# Editing a nanobody against phage head completion protein GPL

The target is the phage head completion protein (GPL) from Oscillospiraceae: MKLDIQEILERFALIASLPMEEAVGYTALCSDAAGELTRRLRGTVSENNASRLEPAAASLAYYRYAMYQAANAEDFTVGDITVASGRDDKIRLAREVWMEAEREIADLLSDDGFVFRGVRV

The starting nanobody, numbered sequentially along its chain: QVQLQESGGGLVQAGGSLRLSCAASGSTSNIYTMGWYRQAPGKQRELVAAIDINGITYYANSVKGRFTISRDNAANTVYLQMNSLKPEDTAVYYCNVITLRGNFPTAQYWGQGTQVTVSS

Predicted structure:
């Protein structure tokens, strides 16, 4: 089962308050987040369960987006759009949203111990 | 620097079809997302469709089921097949590419635009 990256991107754009013309520059970020959740799944995911995962993937992508903005201090532009600062509050809120989303899908995920996160593989 | 050359626009009757093409040249190694935007008179430019290097697509709701985006990575060319055209699709269509570093955009490039006119 593959997650719907278009759906994830649309949700990411909403969370980030980005127009879609800007958000499409972040499909790689959304794809990476979807791949991470897929690797953490217990067994086969049905289509009903895929709809529960897509909001979580979008929240993870947004959290990574917020961290990247903080680390790089608005040095990039997509079209005429420049990313503004305010990063400590955004990172905290983004983390909280991601943690809640992860909790809401915890029944679908494998145990999230050190051995199971794939850091060493 | 990336240069974009659009082709395939023109005049067509409602219900008809057109295929747009856009070839990218120059420094093309970091091109990740290619897409099509359009701007009708008196309106803001809007995203129509986009496709990344892995074939993942996005479509505006107004064109889903009628338009199909595709790309040829070896030729650095993106296509937009436009079927079941409506007068509301009349606009200048712009090719767009986005380059990445890692997972994040670094630059965006635009074509000159090609006119699509759909008569009733």
């Amino acid at each position: 089962m593959k997650l719907d990256i278009q759906e994830i991107l649309e949700r990411f754009a909403l969370i980030a308050s980005l127009p879609m013309e800007e958000a499409v520059g972040y499909t790689a970020l959304c794809s990476d987040a979807a791949g991470e959740l897929t690797r953490r799944l217990r067994g086969t995911v049905s289509e009903n369960n895929a709809s529960r995962l897509e909001p979580a993937a979008a929240s993870l992508a947004y959290y990574r987006y917020a961290m990247y903005q903080a680390a790089n201090a608005e040095d990039f532009t997509v079209g005429d759009i420049t990313v503004a600062s305010g990063r400590d509050d955004k990172i905290r809120l983004a983390r909280e949203v991601w943690m809640e989303a992860e909790r809401e899908i915890a029944d679908l995920l494998s145990d999230d111990g050190f051995v199971f996160r794939g850091v060493r593989v | 620097q990336v240069q974009l050359q659009e082709s395939g626009g023109g005049l067509v009757q409602a219900g008809g079809s057109l295929r747009l093409s856009c070839a990218a040249s120059g420094s093309t190694s970091n091109i990740y997302t290619m897409g099509w935007y359009r701007q009708a008179p008196g309106k803001q430019r809007e995203l129509v469709a986009a496709i990344d290097i892995n074939g993942i697509t996005y479509y505006a709701n107004s064109v889903k089921g009628r338009f199909t985006i595709s790309r040829d990575n070896a030729a650095n060319t993106v296509y937009l097949q436009m079927n079941s055209l409506k007068p509301e699709d009349t606009a200048v269509y712009y090719c767009n590419v986005i380059t990445l570093r890692g997972n994040f955009p670094t630059a965006q490039y635009w074509g000159q635009g090609t006119q699509v006119t759909v008569s009733s």

Every structure and binding outcome here is computed, and none is measured.

Round 1. Q: Binder T33 grazes target V24 and T27, and binder A50 rests on that same valine. Does T33->V + A50->S damage predicted binding? A: It doesn't; predicted binding improves greatly, and this design becomes the incumbent. V33 lightly touches target V24, G25 and T27, while S50 stays on target V24, now joined by binder Y58. A snugger fit around that valine may explain the gain, though neither edit can be credited alone.

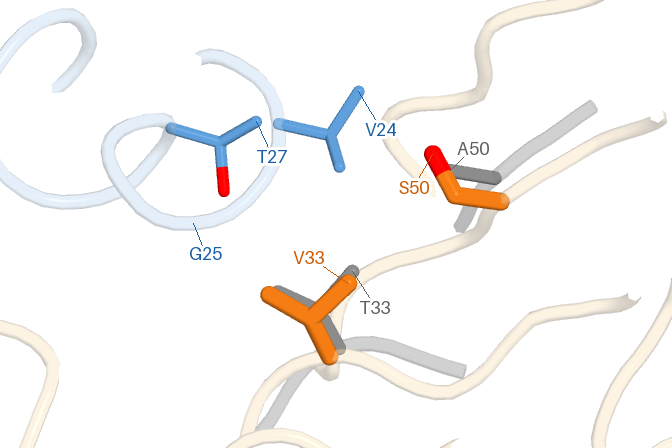
T33->V + A50->S, with old side chains in gray, new ones in orange and target V24, G25 and T27 in blue. Only one of the repeated predictions is pictured each time, with dashes for its possible hydrogen bonds; the text goes by what most predictions agree on, which may be fewer bonds.

Round 2. Q: Binder Y32 lies against target A28, and binder Y58 against target E10, M20 and V24. How does predicted affinity change with Y32->F + Y58->A? A: It falls steeply, and the incumbent stays. The variant cannot be placed reliably on the target. Alanine may be too small to cover the surface under the ring at 58, although position 32 also loses a hydroxyl.

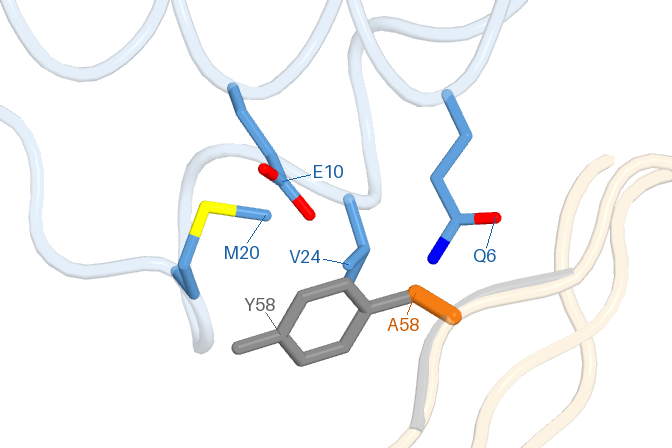
Y58->A laid onto the earlier design's pose, with target Q6, E10, M20 and V24.

Round 3. Q: Binder I98 skims target V24 and G25, while binder F104 sits among target Y26, L29 and Y68. Does I98->L + F104->M sacrifice binding strength? A: Yes, much predicted strength is sacrificed. M104 keeps only target Y26, and contacts shift elsewhere, with binder Y32 leaving target A28. A flexible methionine may fill this hydrophobic site less well than a flat ring.

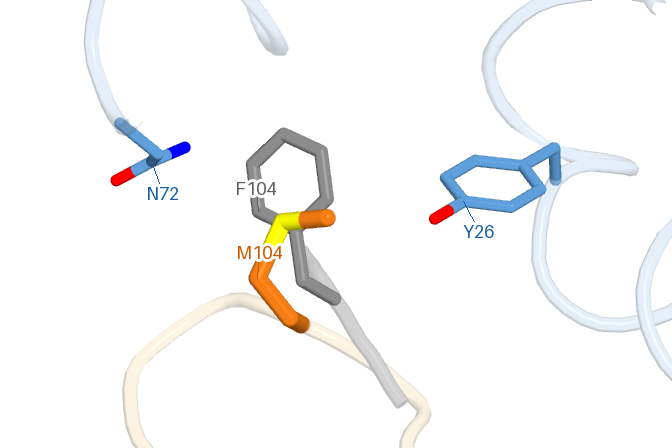
F104->M near target Y26 and N72, with the old binder laid onto the new pose.

Round 4. Q: Binder I56 touches target I5, and binder F104 meets target Y26, L29 and Y68. How would you rate I56->L + F104->Y: helps, hurts or neutral? A: It hurts predicted binding badly. No dependable pose emerges, so contacts cannot tell us why. One possibility is that tyrosine's hydroxyl finds no room or partner where the plain ring fits.

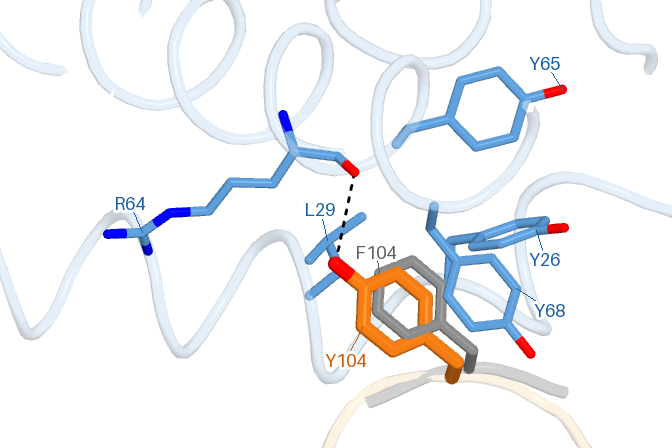
F104->Y with target Y26, L29, R64, Y65 and Y68.

Round 5. Q: Binder V33 brushes target V24, G25 and T27, and binder Y58 covers target E10, M20 and V24. Could you tell me whether V33->L + Y58->F weakens or strengthens the grip? A: It weakens the modelled grip. L33 presses on target V24, and F58 adds target Q6 to the old contacts. However, binder S50 leaves target V24, and binder D52 loses its hydrogen bond to target T27. The larger leucine may be displacing its neighbours.

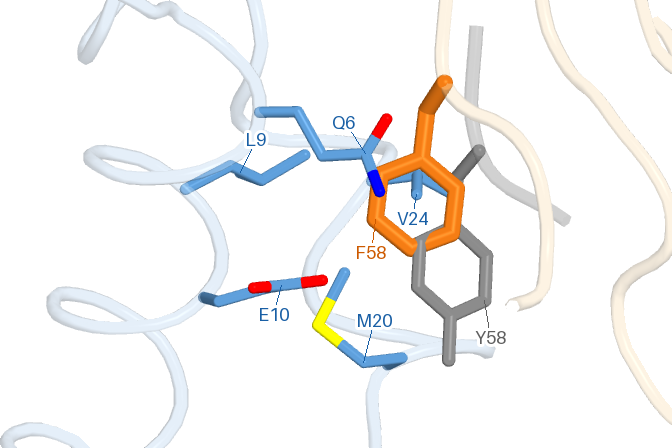
Y58->F with target Q6, L9, E10, M20 and V24.

Round 6. Q: Binder T57 only just reaches target Q6, and binder N103 rests on target A28 and L29. Should we prioritize T57->S + N103->R when choosing binders to make? A: No; predicted binding falls. S57 remains peripheral, while R103 forms a salt bridge with target D32 but gives up target L29. Binder F104 also loses target Y26, so the charge pair seems not to repay the lost packing.

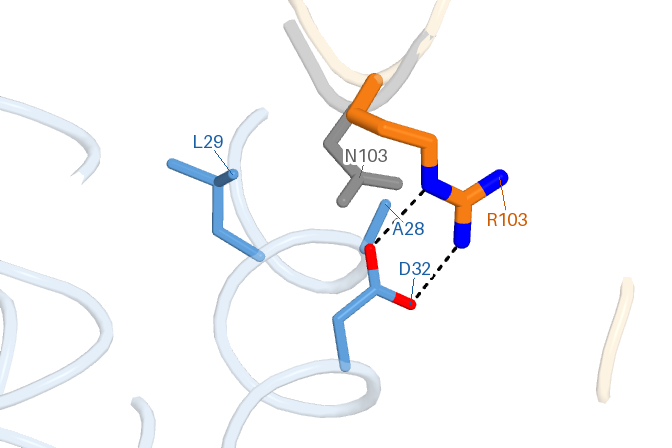
N103->R with target A28, L29 and D32.

Round 7. Q: In the incumbent, I56 still meets target I5, and F104 meets target Y26, L29 and Y68. Does I56->L + F104->L damage binding? A: It does; predicted binding suffers severely, and the pose is too uncertain to read. Both edits preserve hydrophobic character, which suggests that shape matters at one or both positions.

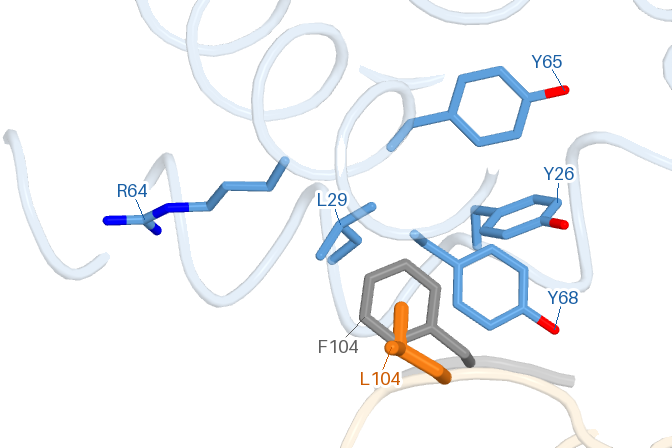
F104->L with target Y26, L29, R64, Y65 and Y68.

Round 8. Q: Binder N103 contacts target A28 and L29, and binder P105 leans on target Y26. What happens to predicted affinity with N103->R + P105->D? A: It drops sharply, and no trustworthy pose remains. Replacing proline may loosen the binder's CDR3 loop while putting a charge beside an aromatic ring. Arginine also features in the loss in round 6, so it may share the blame.

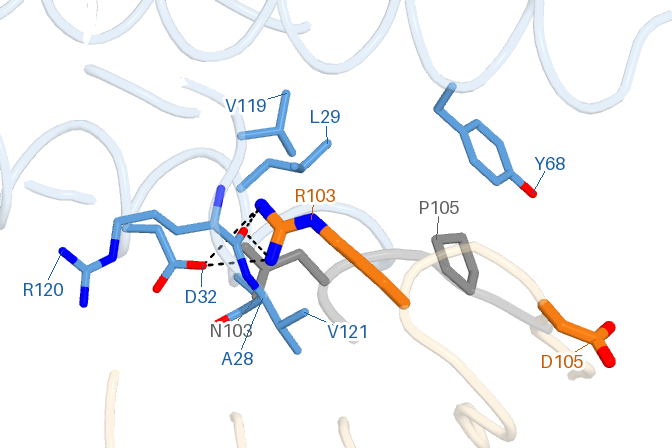
N103->R + P105->D with target residues including A28, L29, D32 and Y68.

Round 9. Q: Binder D52 touches and hydrogen-bonds to target T27, while binder N103 lies on target A28 and L29. Does D52->Q + N103->V cost binding strength? A: Yes, the predicted cost is large, and the variant has no convincing placement. Glutamine could be too long at 52, or branched valine awkward in the loop, but there are no contacts to confirm either idea.

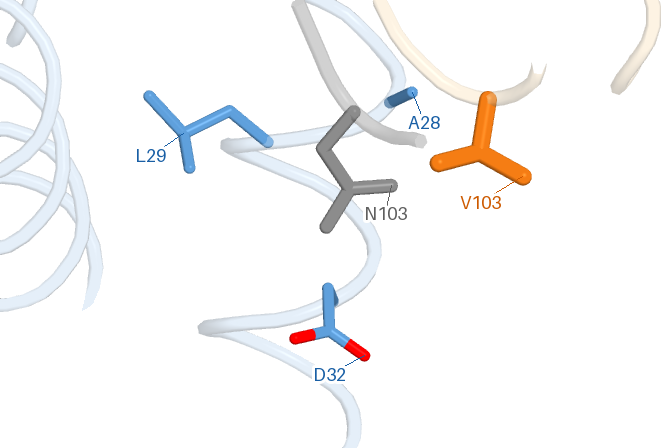
N103->V laid onto the earlier design's pose, with target A28, L29 and D32.

Round 10. Q: Binder Y58 spans target E10, M20 and V24, and binder N103 meets target A28 and L29. Is Y58->I + N103->L helpful, harmful or neutral? A: It helps predicted binding, and both edits join the incumbent. I58 settles against target Q6, L9 and V24, while L103 covers target A28, L29 and D32. Binder L47 and Y59 gain backbone hydrogen bonds to target E21 and Q6 respectively, although binder D52 releases target T27. Aliphatic side chains plausibly suit these partly hydrophobic helix faces.

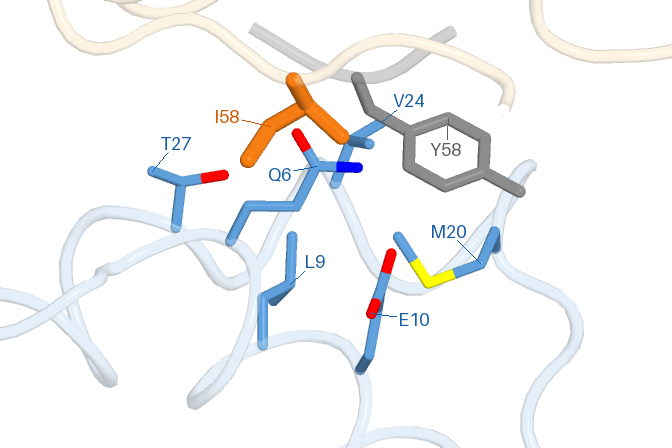
Y58->I with target Q6, L9, E10, M20, V24 and T27.

Round 11. Q: Binder Y32 rests on target A28, and binder L100 grazes target G25 and A28. Would you say Y32->W + L100->W weakens or strengthens the grip? A: It weakens the predicted grip. W32 hydrogen-bonds to the backbone of target G25, and W100 lies against target G25 and Y26. Target E21 gains a salt bridge with binder R45 but loses its hydrogen bonds to binder Y37 and L47. The bulky rings may be levering the framework out of position.

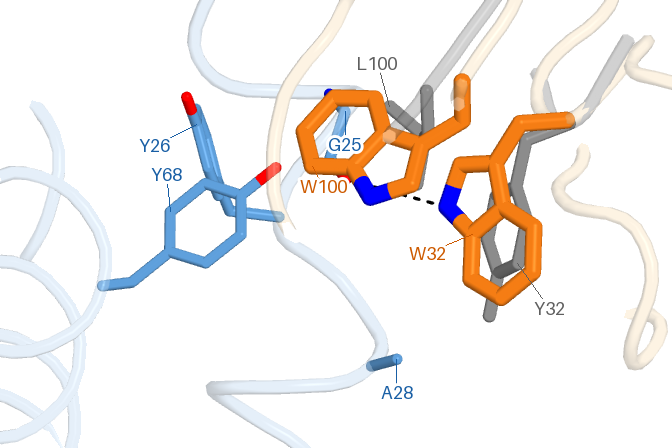
Y32->W + L100->W with target G25, Y26, A28 and Y68, the old binder laid onto the new pose.

Round 12. Q: Binder Y32 contacts target A28, and binder D52 now only skims target T27 and S31. Does Y32->N + D52->T deserve priority? A: Yes; predicted binding rises, and this becomes the incumbent. N32 makes no lasting contact, but T52 sits against target T27, as binder I56 now does too. A compact, uncharged threonine may fit there better than aspartate, though removing the ring at 32 could also contribute.

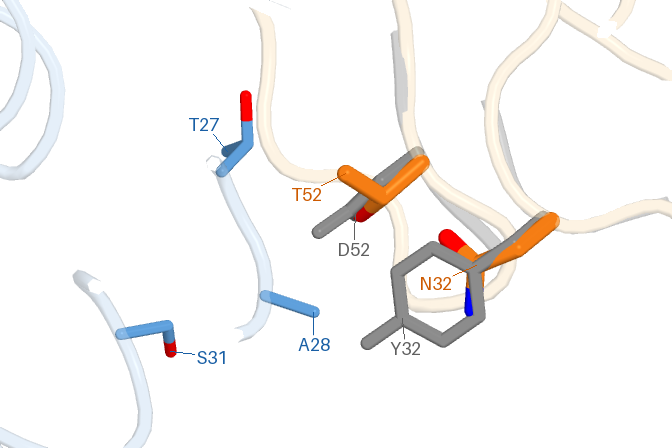
Y32->N + D52->T with target T27, A28 and S31.

Round 13. Q: Binder V33 lightly touches target V24, and binder Y59 makes a backbone hydrogen bond to target Q6. Does V33->W + Y59->F harm binding? A: It does; predicted binding suffers greatly. F59 keeps the backbone bond, while W33 presses on target V24 and T27 and hydrogen-bonds to the valine's backbone. Binder L47, S50 and I56 each lose a contact, suggesting crowding from position 33, as in round 5.

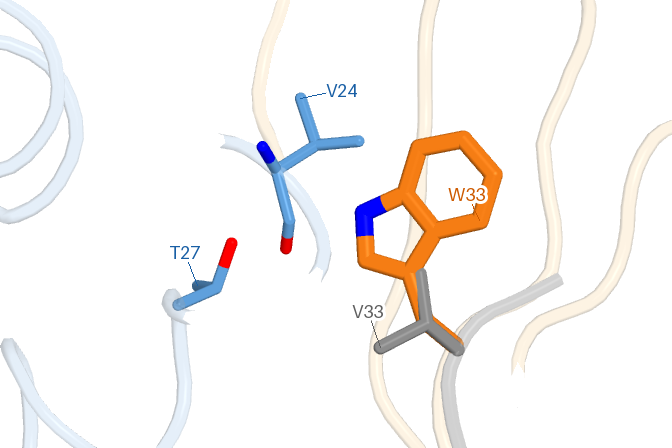
V33->W with target V24 and T27.

Round 14. Q: Binder I58 nestles among target Q6, L9, V24 and T27, and binder L100 brushes target G25 and A28. Where does predicted affinity go with I58->W + L100->W? A: It falls a long way. W58 meets target Q6, E10 and M20 and hydrogen-bonds to the glutamate, while W100 touches target A28. The new bond probably cannot replace isoleucine's fit against target L9, V24 and T27, though W100 may also be costly.

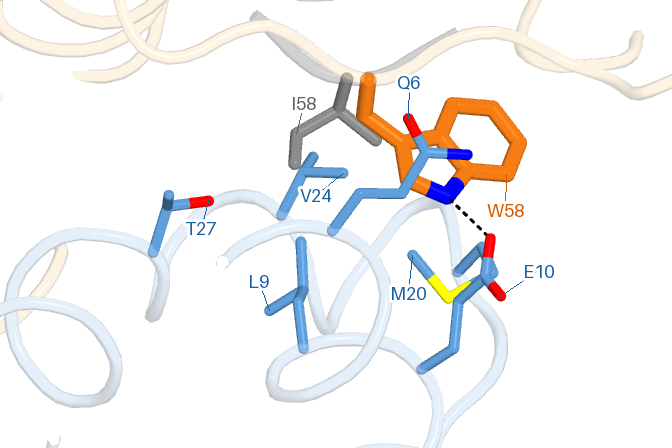
I58->W with target Q6, L9, E10, M20, V24 and T27.

Round 15. Q: Binder L103 covers target A28, L29 and D32, and binder P105 lies on target G25 and Y26. Does L103->K + P105->Y give up binding strength? A: Yes, the predicted loss is large. K103 forms a salt bridge with target D32 and touches target Y68, while Y105 meets target E22 and Y26. Binder Y37 and L47 lose their hydrogen bonds to target E21. As in round 6, a charge pair seems poor compensation for disturbed packing.

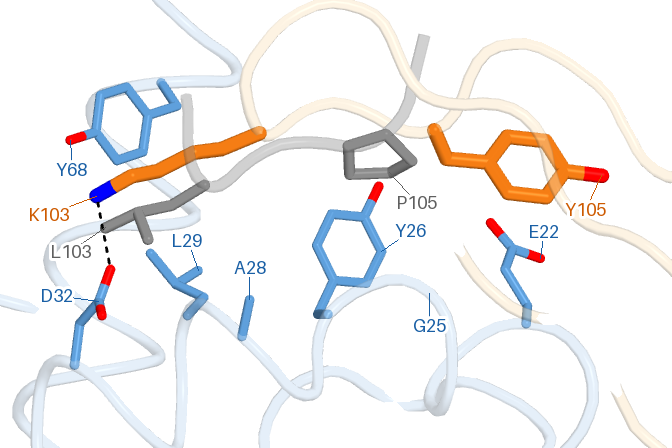
L103->K + P105->Y with target E22, G25, Y26, A28, L29, D32 and Y68.

Round 16. Q: Binder I56 contacts target I5 and T27, and binder I98 grazes target V24 and G25. Does I56->L + I98->L help, hurt or do neither? A: Neither; predicted binding is about the same, and the incumbent stays. L56 keeps the same partners, and L98 just reaches target G25. This tolerance points to the loss of binder F104 as the likely problem in rounds 3, 4 and 7, although those use an earlier incumbent.

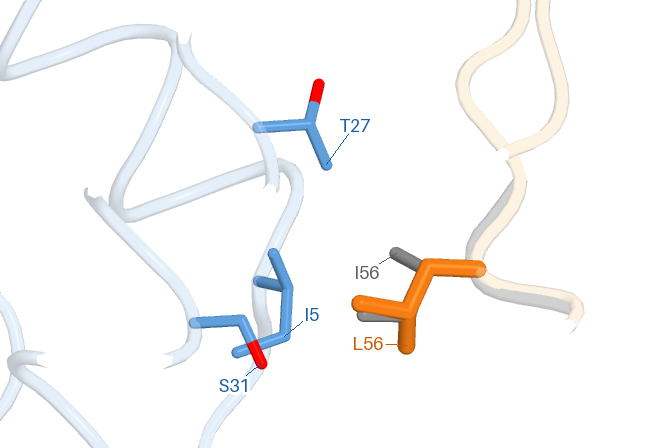
I56->L with target I5, T27 and S31.

The best design overall comes from round 12 and carries Y32->N + T33->V + A50->S + D52->T + Y58->I + N103->L. Its interface is confidently modelled, and it is predicted to bind far better than the starting nanobody.

Final sequence: QVQLQESGGGLVQAGGSLRLSCAASGSTSNINVMGWYRQAPGKQRELVASITINGITIYANSVKGRFTISRDNAANTVYLQMNSLKPEDTAVYYCNVITLRGLFPTAQYWGQGTQVTVSS

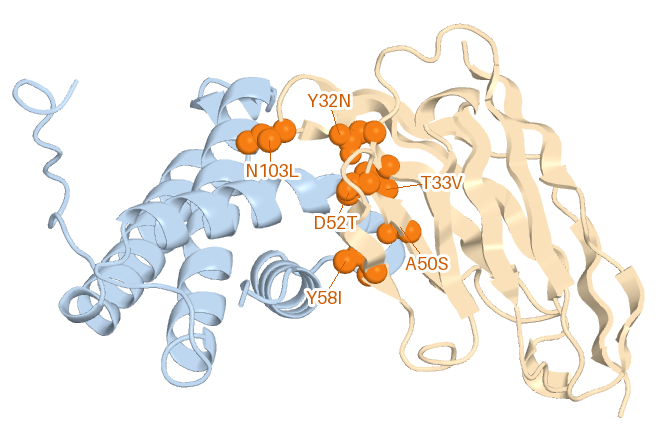
The whole final complex, with the target pale blue, the binder pale orange and side chains that differ from the start as orange spheres.

So what does this target want? The predictions favor close packing along its helices, with the caution that paired edits leave individual preferences inferred. In CDR3, they favor F104 against target Y26, L29 and Y68, flanked by aliphatic L103 and rigid P105. Around target V24 and T27, they favor compact binder residues such as V33, S50 and T52. Binder position 58 does best with isoleucine, which reaches target L9, while 56 appears to accept isoleucine or leucine against target I5. The favored pose also keeps hydrogen bonds from binder Y37 and L47 to target E21, and from binder Y59 to target Q6.

The predictions disfavor designs that replace binder F104 or P105, enlarge 33, put alanine or tryptophan at 58, or put tryptophan at 100. They also disfavor trading packing at binder position 103 for a salt bridge with target D32.